# Mutating a nanobody against a WYL domain-containing protein

The target is a WYL domain-containing protein from Coriobacteriales.

Target sequence: MRGLVAEEVECRRPWRFEIEFDEGKAAPHGTTADELYDRVGAFVEPYGNVRVARGTWQVCEGADEFRAQPVALARLVRERWVMQSVRAITYCEDGVEGDYLDVVRRVSPRLICD

Starting nanobody, numbered sequentially along the chain: EVQLVESGGGLVQPGGSLRLSCAASGRTSSIYLMGWFRQAPGQEREFVALIFLIGRSTDYSDSAKGRFTISRDNAKNTVYLQMNSLKPEDTGVYFCAAELLDDELPFYWGQGTQVTVSS

All structures and binding outcomes here are computed predictions, not measurements.

## Candidate 1

The starting binder is the first baseline, and it has no reliable pose from which to read contacts. What does S57G/D102E/P106V do, with one mutation in CDR2 and two in CDR3?

Result: The change is computed to be unfavorable, and the pose stays uncertain. Adding glycine and removing proline may loosen the loops.

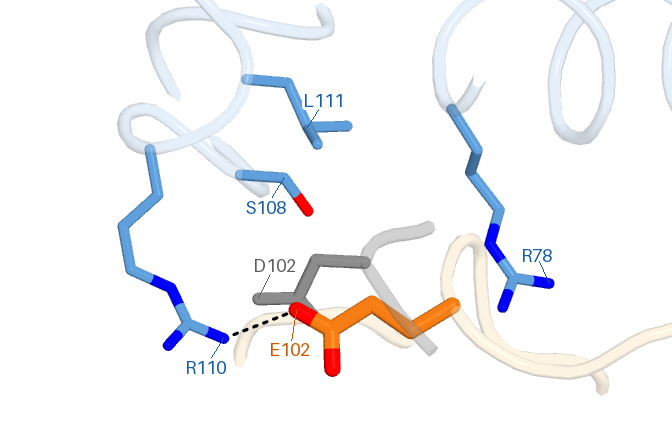
D102E with target R78, S108, R110 and L111; the old side chain is gray, the new one orange and target residues blue. Here and below, any dashes link polar atoms that lie close in one sampled model; the discussion ignores those that don't recur across predictions.

## Candidate 2

D59N/D102E/D103G removes two negative charges and lengthens a third acidic side chain, all at positions with unknown contacts. How does it compare with the baseline?

Result: It is computed to be unfavorable. No dependable pose emerges to explain why.

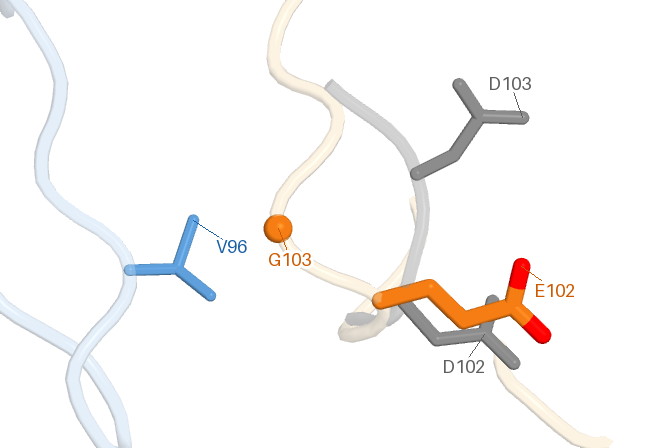
D102E/D103G with target V96, the old binder superimposed on the new pose.

## Candidate 3

S29L/F52R adds a hydrophobic side chain to CDR1 and trades a CDR2 ring for a positive charge. Neither old residue has established contacts. What follows?

Result: The pair is computed to be unfavorable, and the binder still cannot be placed with confidence.

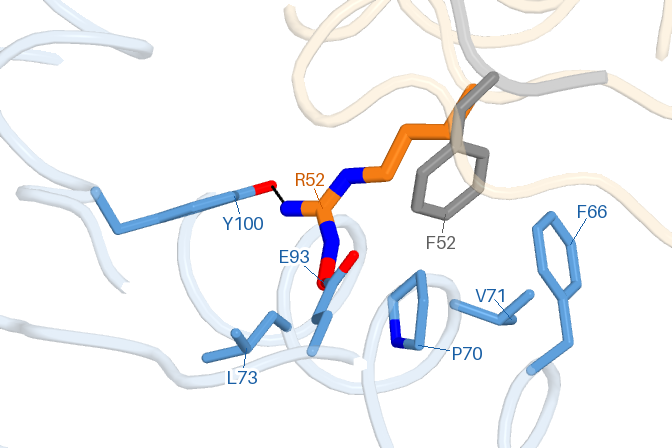
F52R with target F66, P70, V71 and E93.

## Candidate 4

With baseline contacts still unknown, what is the effect of S57N/D103A, which puts an amide in CDR2 and removes an acid from CDR3?

Result: These mutations are computed to be unfavorable, with no trustworthy interface to interpret.

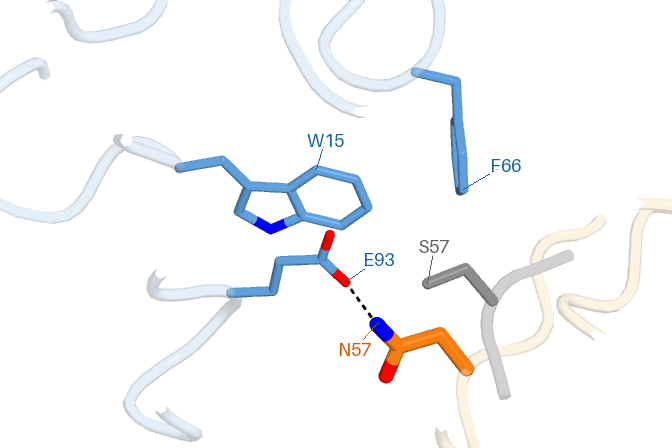
S57N with target W15, F66 and E93.

## Candidate 5

S57D/E99I adds an acid to CDR2 and replaces one in CDR3 with a branched hydrocarbon. The old residues have no known partners. Does the exchange help?

Result: The exchange is computed to be unfavorable and leaves the pose unresolved. The starting sequence remains the baseline.

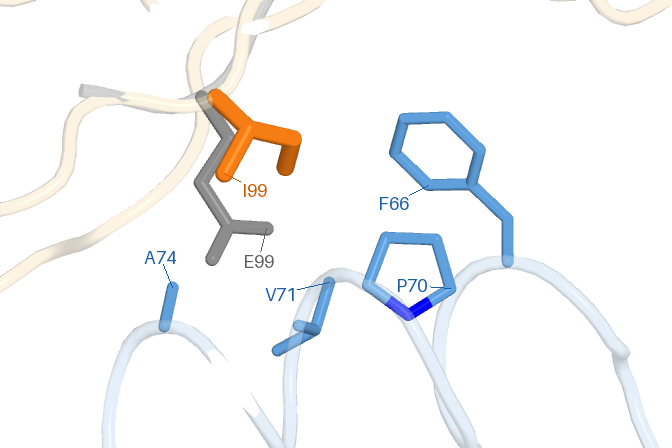
E99I with target F66, P70, V71 and A74, the old binder superimposed on the new pose.

## Candidate 6

F52N/I54Y/L105P shifts the aromatic ring within CDR2, adds a small amide and puts proline in CDR3. The old contacts are unknown. How does it fare?

Result: This candidate is computed to be strongly favorable and becomes the baseline, now with a defined pose. Binder N52 lies against target F66 and hydrogen-bonds to target E93. Binder Y54 covers target V103 and V107, while binder P105 only grazes target R78.

A small polar residue at 52 may suit this boundary between hydrophobic and acidic surface, and proline may steady CDR3. No single mutation can be credited.

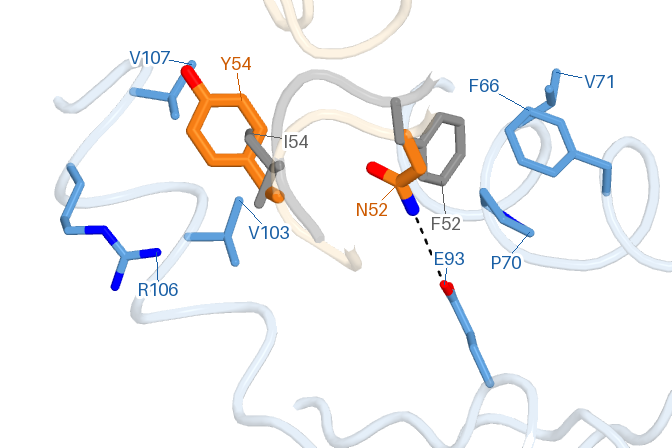
I54Y and F52N with target F66, E93, V103 and V107.

## Candidate 7

Binder L101 nestles among target A74, V104, V107 and S108. Both it and binder D103 form backbone hydrogen bonds with target R78, which binder P105 brushes. What does L101G/D103T/P105R do?

Result: The combination is computed to be strongly unfavorable, and the pose becomes unreliable. Glycine probably leaves a hydrophobic patch uncovered, and the new arginine may repel target R78.

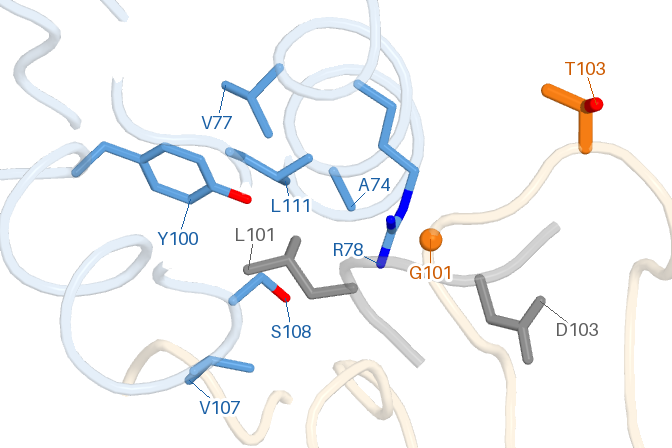
L101G/D103T with target A74, R78, V107 and S108.

## Candidate 8

Binder L33 and N52 both rest on target F66, and N52 also bonds to target E93. Binder E104 has marginal contact with target R78. How does L33G/N52G/E104P compare?

Result: It is computed to be highly unfavorable, with no secure pose. The glycines likely strip packing from target F66, although the proline could also distort CDR3.

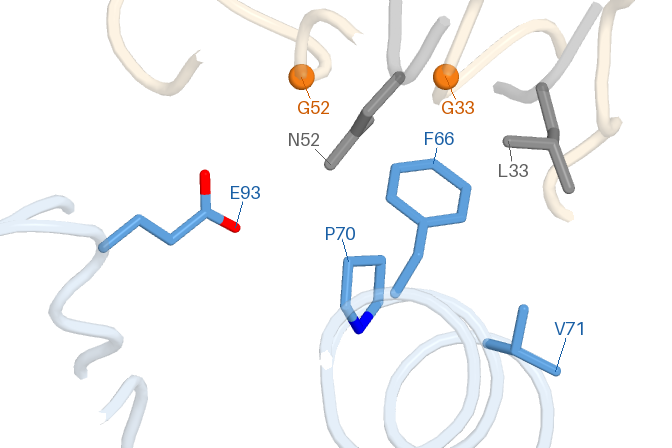
N52G and L33G with target F66, P70, V71 and E93.

## Candidate 9

N52F/S57A restores the original phenylalanine and removes a hydroxyl. Binder N52 and S57 contact target F66 and W15, respectively, and both hydrogen-bond to target E93. What happens?

Result: The pair is computed to be strongly unfavorable, and confidence in the pose is lost. Neither new side chain can donate a hydrogen bond, so target E93 may be left without partners.

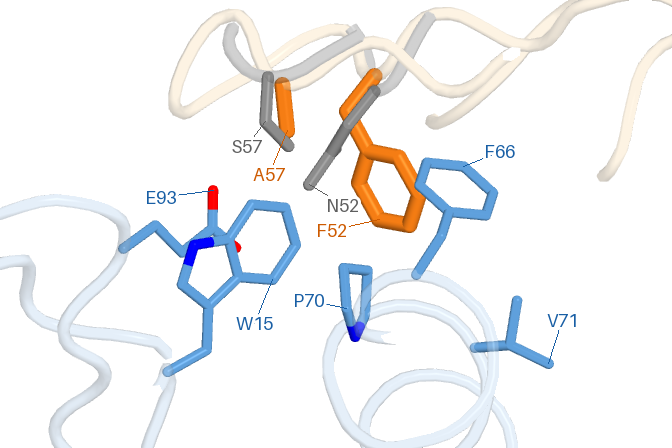
N52F/S57A with target W15, F66 and E93.

## Candidate 10

Binder S30 skims target V107 and S108, and binder N52 engages target F66 and E93. Binder D59 also touches F66 but sits near another acid, target D64. Does S30R/N52G/D59W help?

Result: Together the mutations are computed to be very unfavorable, giving no dependable pose. Any relief of charge repulsion may be outweighed by losing the N52 side chain or adding two bulky residues.

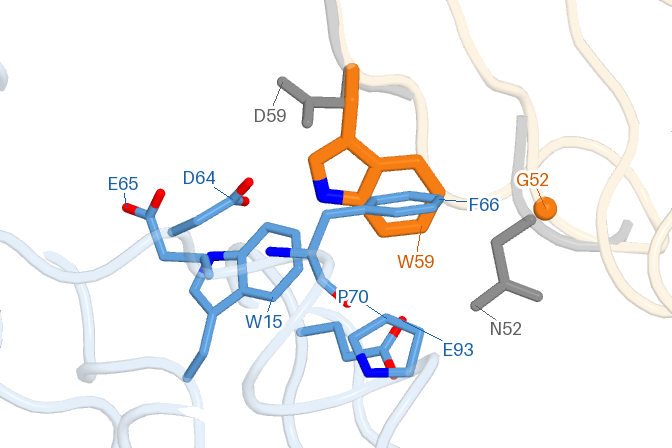
D59W and N52G with target D64, F66 and E93, the candidate superimposed on the baseline pose.

## Candidate 11

L50V/Y54W shortens a binder side chain touching target F66 and enlarges the ring lying on target V103 and V107. What is the net effect?

Result: The net effect is computed to be unfavorable, so the baseline stands. Both new residues keep the same partners, but binder L101 loses its contact with target V107. The larger ring may disturb packing around that shared valine, though L50V could also contribute.

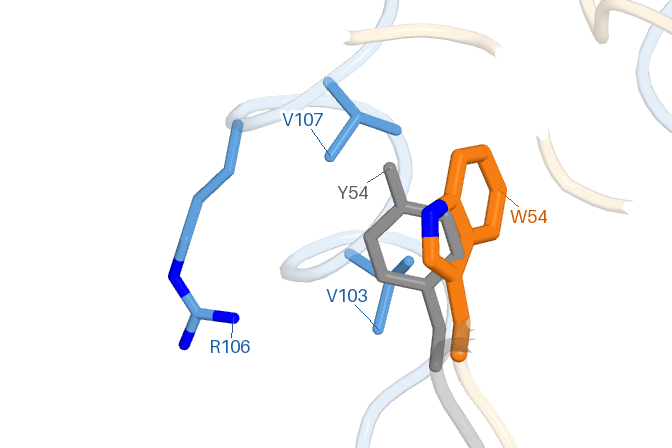
Y54W with target V103, R106 and V107.

## Candidate 12

Binder G55 lightly contacts target Y91 and E93, binder L101 occupies the patch around target A74 and V104, and binder P105 grazes target R78. How does G55K/L101D/P105Q fare?

Result: This set is computed to be strongly unfavorable and cannot be reliably positioned. Burying aspartate among nonpolar groups is probably costly, even with target R78 nearby. Replacing glycine and proline may also reshape the loops.

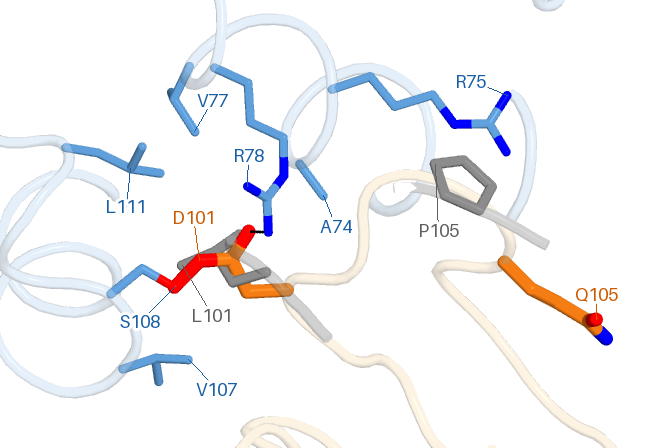
L101D/P105Q with target A74, R75, R78 and V107.

## Candidate 13

Binder E99 forms salt bridges with target R75 and R78. Binder G55 just reaches target Y91 and E93, as binder P105 does R78. What follows from G55N/E99R/P105S?

Result: The change is computed to be highly unfavorable, leaving the pose uncertain. Charge reversal is a likely cause, since it would set an arginine against two target arginines, but its effect is not isolated.

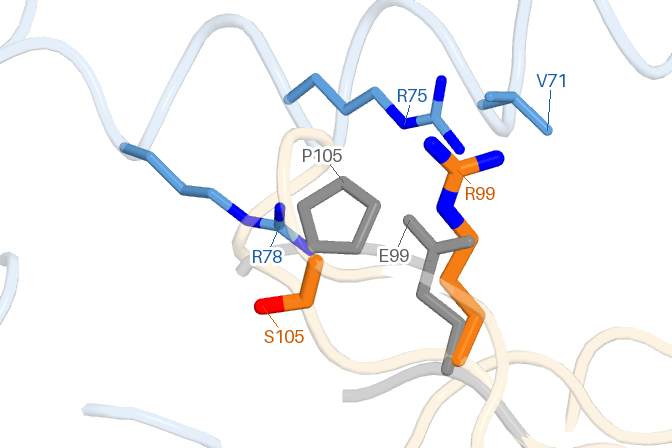
E99R/P105S with target V71, R75 and R78, the candidate superimposed on the baseline pose.

## Candidate 14

Binder L101 fills the patch by target A74 and V104. Binder D102 touches target S108, R110 and L111, with a hydrogen bond to S108 and both a salt bridge and a backbone hydrogen bond to R110. Binder D103 shares a backbone hydrogen bond with target R78. What does L101F/D102T/D103V do?

Result: It is computed to be strongly unfavorable, with no credible pose. Threonine cannot keep the salt bridge, and phenylalanine may be too bulky for the space leucine fills.

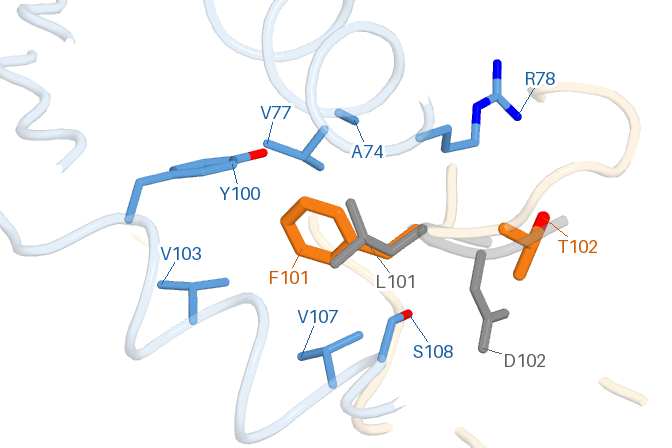
L101F/D102T with target A74, V77, R78 and S108.

## Candidate 15

In CDR1, binder Y32 rests on target A74 and binder L33 on target F66. How does Y32I/L33M compare with the baseline?

Result: The pair is computed to be strongly favorable and is carried forward. Binder M33 keeps target F66 and also reaches P70 and V71, while binder I32 lightly touches target Y100, V103 and V107. Elsewhere, binder R27 no longer sits close to the like-charged target R110.

Methionine's longer, flexible chain may follow this hydrophobic surface better. Removing the tyrosine or easing the repulsion could matter as well.

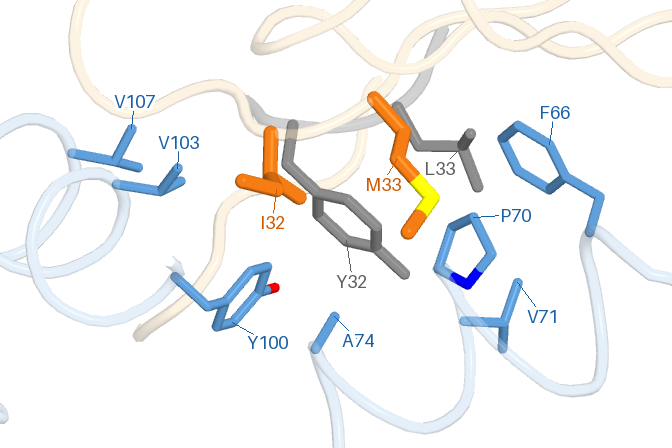
L33M and Y32I with target F66, P70, V71, A74 and V107.

## Candidate 16

Binder I51 scarcely reaches target F66, while binder N52 lies against it and hydrogen-bonds to target E93. What is the effect of I51M/N52T?

Result: These mutations are computed to be favorable and join the baseline. Binder M51 remains peripheral, and binder T52 contacts target F66 and P70 without the bond to E93. Binder L101 also loses its backbone hydrogen bond to target R78. Packing by threonine's methyl group may outweigh these losses, though M51 could help by shaping the loop.

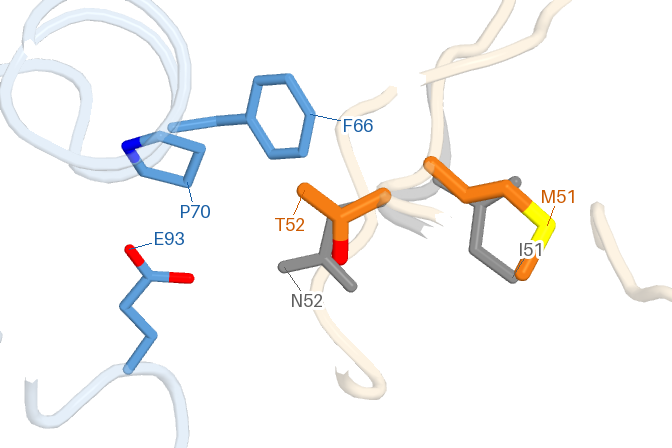
N52T and I51M with target F66, P70 and E93.

## Candidate 17

Binder L100 makes a backbone hydrogen bond with target R78, and binder L101 now contacts target A74, V77, R78, V104, V107, S108 and L111. How does L100G/L101G fare?

Result: The double mutation is computed to be very unfavorable, and the pose is no longer reliable. Glycine can still form backbone bonds, so lost packing and added flexibility are the likelier causes.

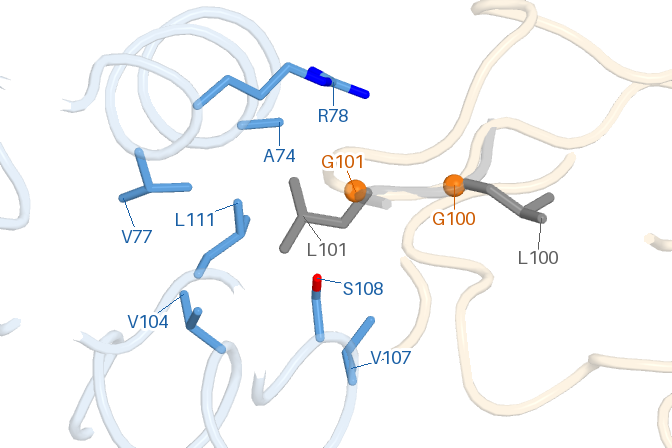
L101G and L100G with target A74, R78, V104 and L111, the candidate superimposed on the baseline pose.

## Candidate 18

Binder S29 brushes target R106 and V107, and binder S30 skims V107. Binder S57 sits against target W15 and F66 and hydrogen-bonds to E93. Does S29G/S30L/S57L help?

Result: This candidate is computed to be strongly unfavorable and lacks a settled pose. Leucine at 57 cannot bond to target E93 and may crowd the nearby rings, though the CDR1 mutations may share the blame.

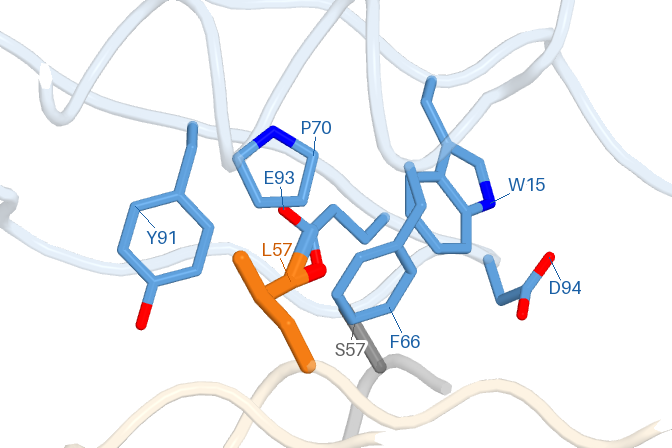
S57L with target W15, F66, Y91 and E93.

## Candidate 19

Binder S29 has faint contact with target R106 and V107, and binder T52 rests on target F66 and P70. What does S29G/T52I do?

Result: The pair is computed to be strongly unfavorable, although a pose persists. Binder G29 grazes target V107, and binder I52 keeps threonine's partners. Binder D102 gains contact with target L111, but binder M33 loses target F66. The larger isoleucine may push M33 off that ring, or glycine may loosen CDR1.

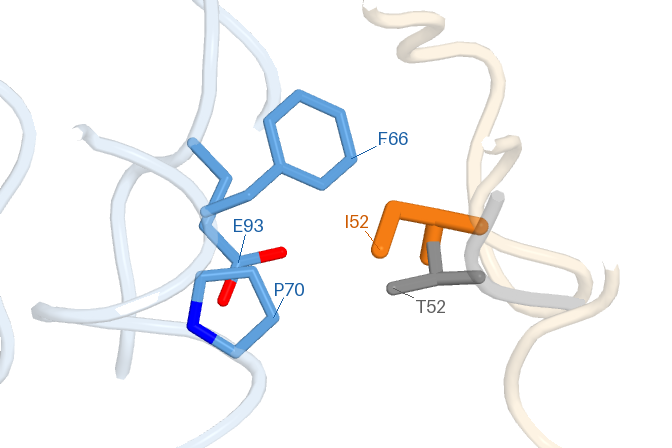
T52I with target F66, P70 and E93.

## What this target wants from a binder

The best design is candidate 16, which carries Y32I/L33M/I51M/F52T/I54Y/L105P. Relative to the start it is computed to be strongly favorable, with a confidently predicted interface.

Final sequence: EVQLVESGGGLVQPGGSLRLSCAASGRTSSIIMMGWFRQAPGQEREFVALMTLYGRSTDYSDSAKGRFTISRDNAKNTVYLQMNSLKPEDTGVYFCAAELLDDEPPFYWGQGTQVTVSS

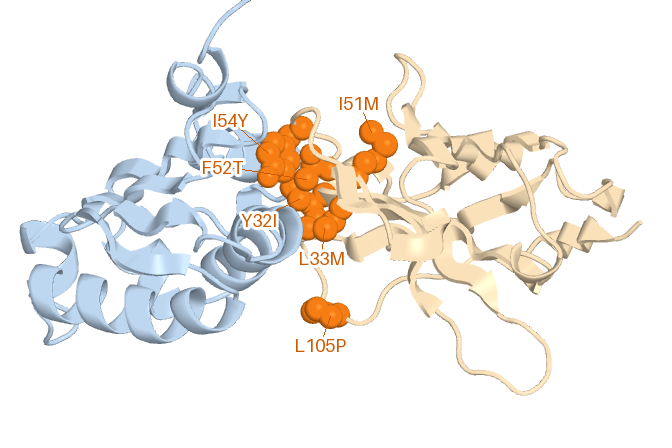
The final complex, with the target pale blue, the binder pale orange and side chains that differ from the start as orange spheres.

The predictions favor surrounding target F66 with binder M33, L50 and a small polar residue at 52, with threonine in the best design. Target E93 appears to want hydrogen-bond donors, supplied in the final model by binder S57 and Y54. That tyrosine also lies against target Y91, Y100 and V103, while binder I32 covers target V107.

In CDR3, they favor leucine at 101, seated among the target's helical residues A74, V77, V104, V107 and L111. Acids flank it: binder E99 pairs with target R75 and R78, and binder D102 with target R110. Binder L100 and D103 add backbone hydrogen bonds to target R78, and binder P105 rests against R75 and R78.

Because the mutations come in groups, lessons about single positions remain inferences. The predictions argue against glycine, charge or a ring at binder position 101, glycine or larger side chains at 52, and losing the serine at 57 or the acids at 99 and 102.